Q: The target is the bacterial sulfurtransferase-like selenium metabolism protein YedF.

Target sequence: MEKEKQSVVNITSDKMGRGDDDLGGILMQSFVNTLIKLDPIPSKIIFYNSAVTLCIESSPVVDSLKELENKGVELLICGTCADFFDIKDKIGAGTISNMYTILETLNSADRVITP

Starting antibody Fv, numbered sequentially along each chain: VH: QVQLQESGAELVRPGASVKLSCKASGYTFTVLHMNWVKQRPGQGLEWIGNILIKNGRTNYNQKFKDKATLTVDKSSNTAYIQLSSPTSEDSAVYYCTRRGEEPDYWGQGTTLTVSA VL: DIQLTQSPALMSASPGEKVTMTCSASSSIQELYWYQQKPRSSPKPWIYLNSKLTSGVPARFSGSGSGTSYSLTISSMEAEDAATYYCQQDYSYPRTFGGGTKLELK

The predicted pose of the binder on its target:
């Protein structure tokens, strides 16, 4: 099979699931830290709303995101969201994007994983 | 649909504080910053600062920190810039602008003239 | 503060010529915008997010670049393209504008 399936991870919050926020935070860290182990590795990861805060230099997951980026995973950060949280110049991993590119990425994906 | 309507031209004497307004209409967009930009006659553009309408959080260009005060009235969706102790250096067109997911929106500009 | 240096400050082009102007940032950024301004008019959004054309901007315009080096290109100059073009970064506080490139019809 020469065509690769394109998995996209759509991270919509800094917390995985609803319920306990402290547990959700730990689960999201574990989720992000484990992504490098997938086969195939996702091609792109999207961050919007509070998820953009995972991408800042001080984030506990920034090193994992940098490793993913170094392996060719494209990290797309909602620009409006990064502006809302005043973190644009604190981004340690990923590229500021826009809603059109985010929608195009989701619409063209073979599979979307939303934690 | 989004419109930014700025207050009318102002002529002030040096030292007379002045307050310019920018009224936003359209959707609720309190989660976007309102930015202010200065352009002196025949000159380039300078970013003054911004304010988040939702909670009044401000970011200032240090150059303007002692000159400009940004405020907002959430009930009327209006942003304000107050210029303290105006001098001839403050004579300029002042724009309010908003950046969202789409290209930004600009007000028509307010001309401020500080006459000796 | 991130300083944006636009080059050249002034240029001329004949109809049909390819035009390229540059915007250099003093440190790496991710968000660069371009504005067109004609005399006695407000700046008009022209290119956003480095390369995306604002609605109504002719297809002969393009933007490119990353990091510290950005450019605006007109594939074939038209008389209506004579204007001053400003770049602006919206990545780091304070937001900053370039000094402008004035493009004249030759």
């Amino acid at each position: 099979m020469e065509k690769e399936k394109q998995s996209v991870v759509n991270i919509t919050s800094d917390k995985m699931g609803r319920g306990d926020d402290d547990l959700g935070g730990i689960l999201m860290q574990s989720f992000v830290n484990t992504l490098i182990k997938l086969d195939p590795i996702p091609s792109k990861i999207i961050f919007y709303n509070s998820a953009v805060t995972l991408c800042i230099e001080s984030s506990p997951v920034v090193d994992s995101l940098k490793e993913l980026e170094n392996k060719g995973v494209e990290l797309l950060i909602c620009g409006t969201c990064a502006d809302f949280f005043d973190i644009k110049d604190k981004i340690g991993a990923g590229t500021i994007s826009n809603m059109y590119t985010i929608l195009e990425t989701l619409n063209s994906a073979d599979r979307v994983i939303t934690p | 649909q989004v419109q930014l309507q700025e207050s009318g031209a102002e002529l002030v004497r040096p030292g007379a504080s002045v307050k310019l307004s920018c009224k936003a209409s359209g959707y609720t967009f309190t989660v976007l910053h309102m930015n202010w930009v200065k352009q002196r006659p025949g000159q380039g553009l300078e970013w003054i600062g911004n304010i988040l309408i939702k909670n009044g959080r401000t970011n200032y260009n240090q150059k303007f920190k002692d000159k400009a005060t940004l405020t907002v009235d959430k009930s009327s969706n209006t942003a304000y810039i107050q210029l303290s102790s105006p001098t001839s250096e403050d004579s300029a067109v002042y724009y309010c602008t908003r950046r969202g997911e789409e290209p930004d929106y600009w007000g028509q500009g307010t001309t401020l003239t500080v006459s000796a | 503060d991130i300083q944006l240096t636009q080059s050249p400050a002034l240029m001329s082009a004949s109809p049909g010529e390819k035009v390229t102007m540059t915007c250099s940032a003093s440190s790496s950024i991710q968000e660069l915008y371009w504005y067109q301004q004609k005399p006695r008019s407000s700046p008009k959004p022209w290119i956003y997010l480095n390369s995306k054309l604002t609605s109504g901007v002719p297809a002969r315009f393009s933007g490119s670049g990353s990091g510290t080096s950005y450019s605006l290109t007109i594939s074939s100059m038209e008389a209506e393209d004579a204007a001053t073009y400003y770049c602006q970064q919206d990545y780091s506080y304070p937001r900053t504008f370039g000094g402008g490139t004035k493009l004249e019809l030759k």

A: All structures and outcomes here are computed, not measured, and real binding may differ.

Q: VH G100, in CDR-H3, only grazes target T80. What does G100P do?

A: Predicted affinity is essentially unchanged. Proline grazes T80 just as glycine does, and the starting sequence remains the working design.

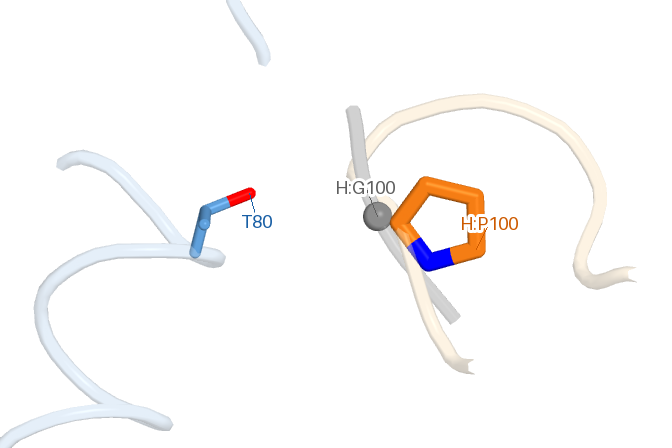
VH G100P beside target T80, with the old side chain gray, the new one orange and the target blue. These views use one predicted model apiece and draw its polar contacts as dashes; some don't hold up in repeat predictions, and the text doesn't count them.

Q: In CDR-L3, VL Y91 rests against target K88, D89 and I96, with a backbone hydrogen bond to D89. VL Y93 lies against target D86 and hydrogen-bonds to it. What about Y91M with Y93N?

A: The calculation has no clear preference, so neither is kept. Both new side chains make only faint contact, and VL K52 leaves target N98. These losses don't explain the level result.

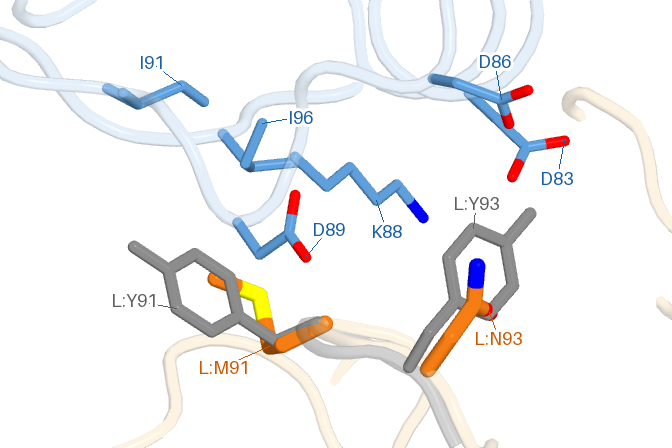
VL Y91M and Y93N with target D86, K88, D89 and I96.

Q: And VL Y91D, replacing that ring against target K88, D89 and I96?

A: It is a poorer predicted binder and is dropped. Aspartate scarcely reaches K88, and VL E31 trades its salt bridge with K88 for a hydrogen bond to target N98. A short acid probably suits neither the greasy I96 nor the acidic D89.

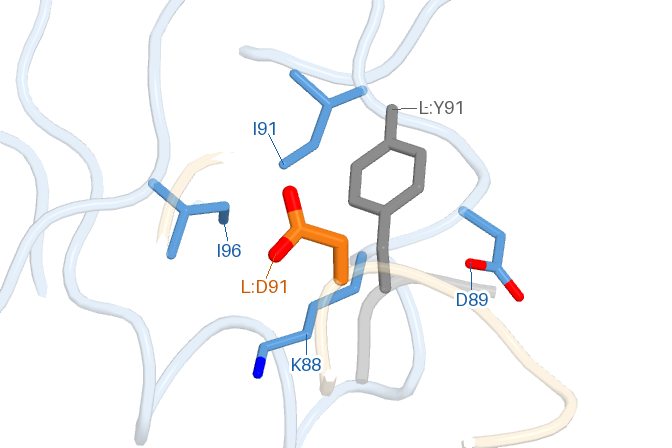
VL Y91D with target K88, D89 and I96.

Q: VH L52 sits on target F84, and VL L49 on target N98. How does VH L52F with VL L49N fare?

A: About the same in the calculation, so the working design stands. Phenylalanine still covers F84, asparagine meets S97 and N98, and VL Y48 reaches N98. VH N59 loses its hydrogen bond to target D86, perhaps offsetting those gains.

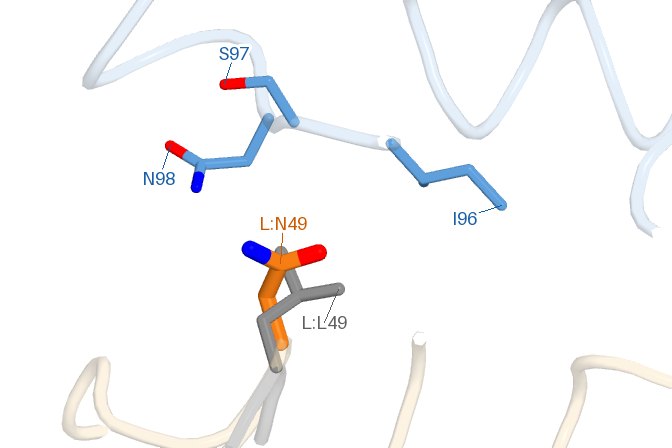
VL L49N with target I96, S97 and N98.

Q: What if VL Y91, lying across target K88, D89 and I96, loses just its hydroxyl through Y91F?

A: Predicted affinity increases, and this becomes the working design. Phenylalanine keeps all three neighbors, though the backbone hydrogen bond disappears. The contacts don't explain the gain, but a less polar ring may sit more comfortably against I96 and the hydrocarbon part of K88.

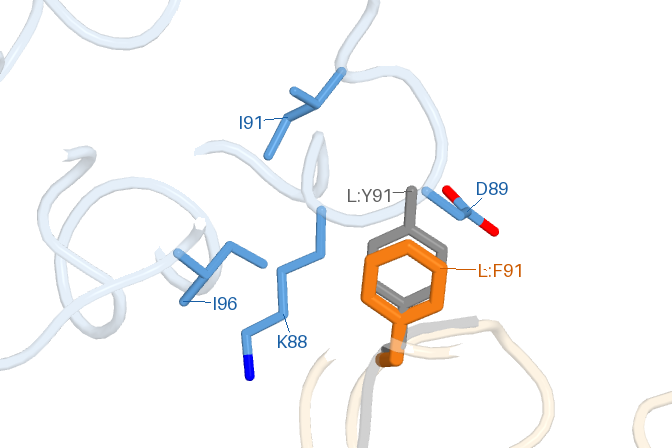
VL Y91F with target K88, D89 and I96.

Q: VL F91 now touches those same three target residues. What happens with F91L?

A: Predicted affinity decreases sharply, so phenylalanine stays. Leucine only brushes K88 and I96, and neighboring VL S92 loses its hold on target D89. Being hydrophobic seems insufficient: short, branched leucine may fit worse than a ring or the flexible methionine tolerated alongside Y93N.

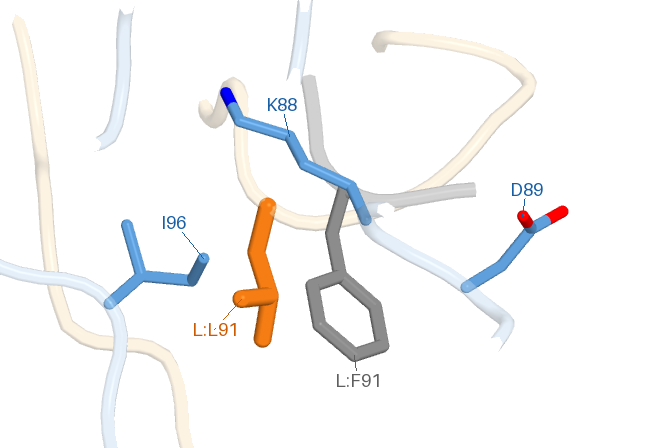
VL F91L with target K88, D89 and I96.

Q: VL S92 hydrogen-bonds to target D89, while VL R95 forms a salt bridge with target D83 and lies near K88. What about S92D plus R95K?

A: The calculation disfavors the pair, and it is set aside. Aspartate puts a negative charge beside D89, and lysine fails to bridge to D83. VL F91 also slips off K88 and D89, and VH H33 loses a hydrogen bond to target D86. Either edit could be responsible.

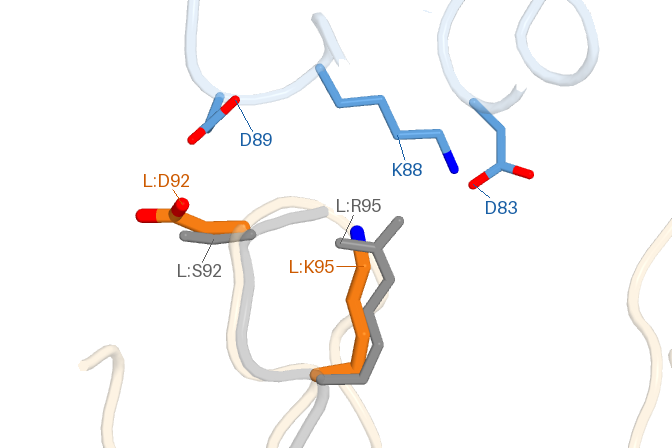
VL S92D and R95K with target D83, K88 and D89.

Q: VH E101 hydrogen-bonds to target T80 and the M99 backbone. VL E31 touches target I96 and pairs with the charge of K88. How do VH E101L and VL E31W do together?

A: They give a much poorer predicted binder and are discarded. The model finds no reliable placement for the antibody, so there are no new contacts to interpret. Lost polar bonds or tryptophan's bulk might be the cause.

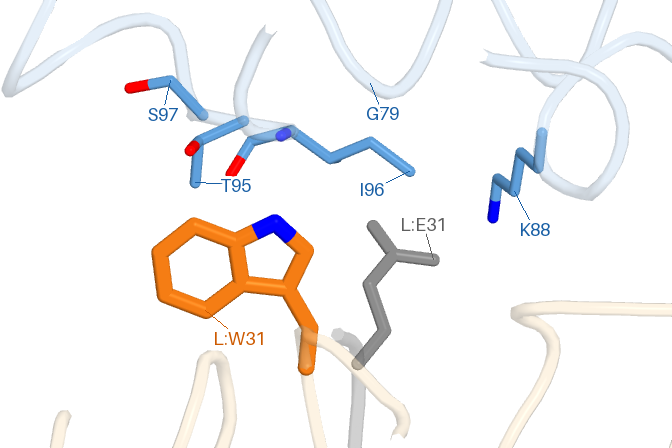
VL E31W, with the variant laid onto the earlier design's pose, near target K88, T95, I96 and S97.

Q: What does VL E31I alone do, given the glutamate's contact with target I96 and salt bridge to K88?

A: Predicted affinity holds roughly steady, and the edit is not adopted. Isoleucine lies against both residues without the salt bridge, which suggests that nonpolar contact can substitute for charge here.

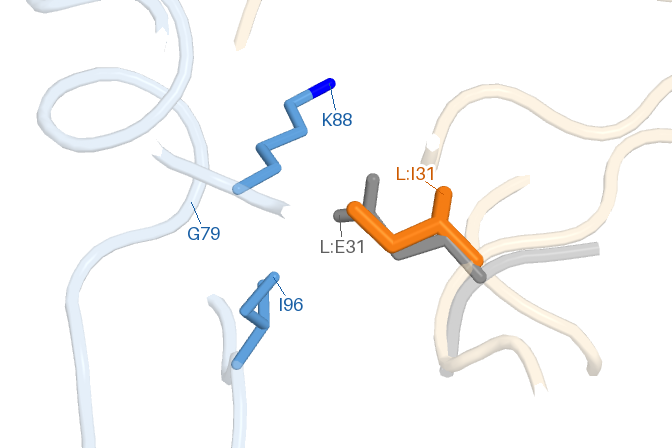
VL E31I with target G79, K88 and I96.

Q: VL Y93 leans on target D86 and hydrogen-bonds to it. What about Y93W?

A: It is disfavored by the calculation, so tyrosine remains. Tryptophan only skims D86 and D89, while VL F91 and S92 lose contacts around K88 and D89. Since the smaller asparagine is tolerated alongside Y91M, bulk disturbing the loop seems a likelier cause than the missing bond alone.

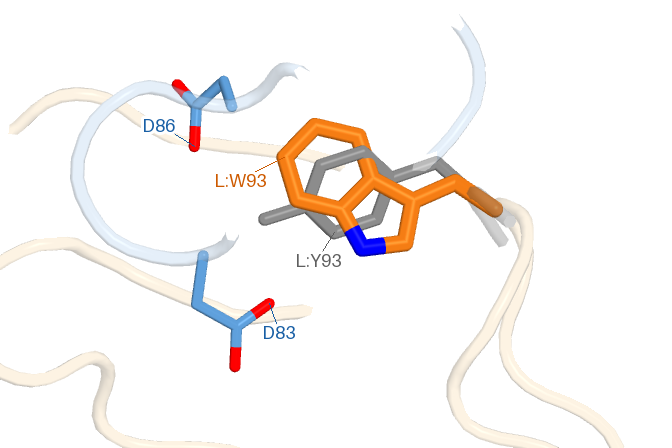
VL Y93W with target D83 and D86.

Q: In CDR-L2, VL L49 touches target N98. What is the effect of L49P?

A: There is little change in predicted affinity, and leucine stays. Proline makes no consistent contact with the target, so this position probably contributes little.

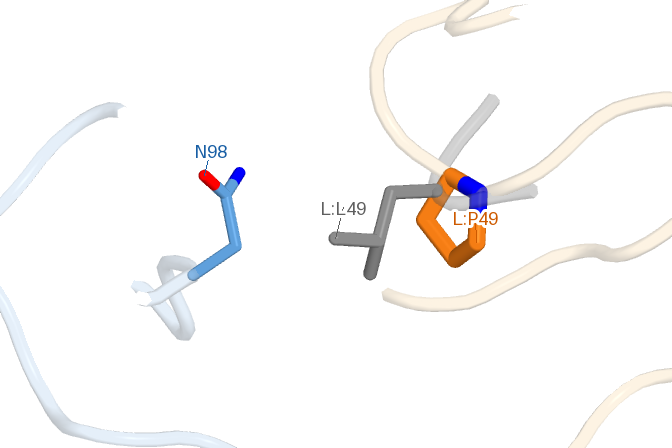
VL L49P with target N98.

Q: VH H33, in CDR-H1, hydrogen-bonds to target D83 and D86. How does H33K fare?

A: It is a better predicted binder and becomes the working design. Lysine forms salt bridges with both aspartates and hydrogen-bonds to the D83 backbone. A full positive charge likely complements this acidic pair better than a mostly neutral histidine does.

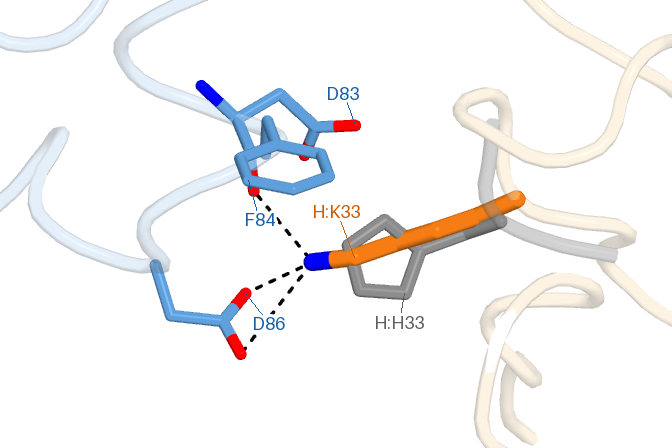
VH H33K with target D83, F84 and D86.

Q: VL E31 touches target K88 and forms a salt bridge with it, and VL K52 rests on target N98. What about E31D with K52N?

A: The calculation favors them, and both join the working design. Aspartate keeps the salt bridge with a shorter side chain, while asparagine hardly meets N98. The contacts don't account for the gain, and neither edit can be credited separately.

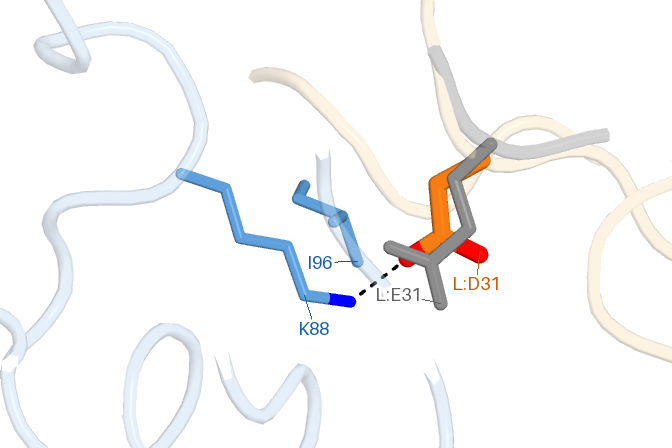
VL E31D with target K88 and I96.

Q: VH E101 hydrogen-bonds to target T80, and VL D31 pairs with target K88. What happens with VH E101D and VL D31E?

A: Predicted affinity decreases, so neither is carried forward. Yet contacts multiply: VH D101 hydrogen-bonds to T80 and the M99 backbone, and VL E31 adds packing against K88 and I96. The shorter VH side chain might strain its loop, or restoring the VL glutamate might undo an earlier gain.

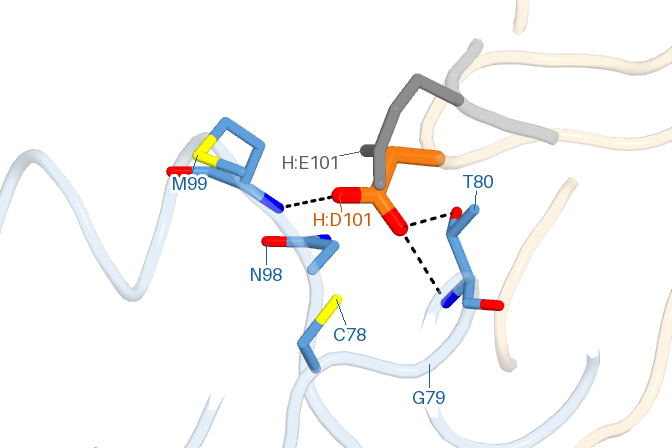
VH E101D with target C78, G79, T80, N98 and M99.

Q: VL Q30, in CDR-L1, lies against target I96 and hydrogen-bonds to its backbone. What about Q30W?

A: The calculation strongly disfavors it, and glutamine stays. Tryptophan still touches I96 but loses the hydrogen bond. VL F91 also leaves I96, and VL L49 leaves target S97. The small amide probably anchors this exposed strand backbone in a way the bulky ring cannot.

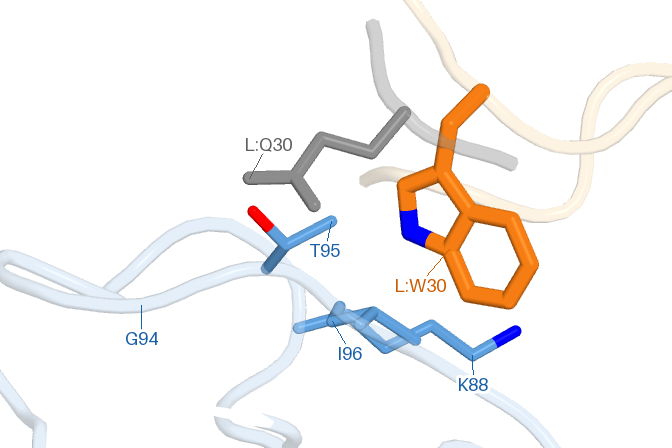
VL Q30W with target K88, G94, T95 and I96.

Q: Which design comes out best overall?

A: The one carrying VH H33K with VL E31D, K52N and Y91F. It is a far better predicted binder than the start, with a confidently modelled interface.

Its sequence: VH: QVQLQESGAELVRPGASVKLSCKASGYTFTVLKMNWVKQRPGQGLEWIGNILIKNGRTNYNQKFKDKATLTVDKSSNTAYIQLSSPTSEDSAVYYCTRRGEEPDYWGQGTTLTVSA VL: DIQLTQSPALMSASPGEKVTMTCSASSSIQDLYWYQQKPRSSPKPWIYLNSNLTSGVPARFSGSGSGTSYSLTISSMEAEDAATYYCQQDFSYPRTFGGGTKLELK

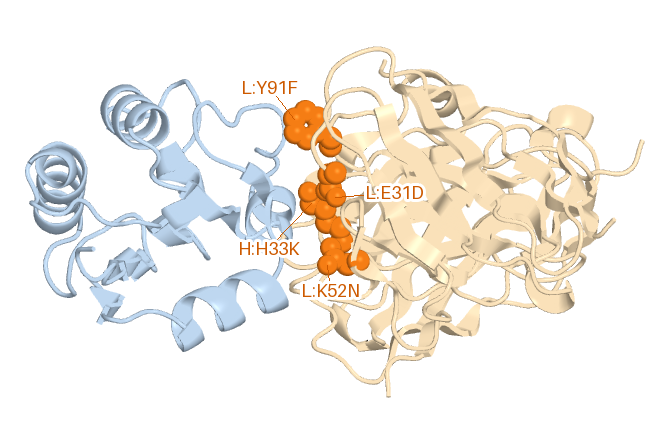
The whole final complex, with the target pale blue, the binder pale orange and the side chains that differ from the start as orange spheres.

Q: What does this target want from a binder?

A: The predictions favor positive charges and hydrogen-bond donors facing its acidic patch. VH K33 bridges target D83 and D86, and VL R95 pairs with D83. VH R57, VH N59 and VL Y93 converge on D86, while VL S92 bonds to D89. Target K88 takes acidic partners, VL D31 and D90, although isoleucine is tolerated at VL 31.

Around target I96, the predictions favor phenylalanine at VL 91 and a backbone-bonding glutamine at VL 30. VH L52 covers target F84, and VH E101 bonds to T80. VL 49 and VH 100 appear more forgiving.

They disfavor leucine or aspartate at VL 91 and tryptophan at VL 30 or 93. With less certainty, since the evidence comes from paired edits, they also argue against an acid at VL 92, tryptophan at VL 31, and replacing VL R95 or VH E101.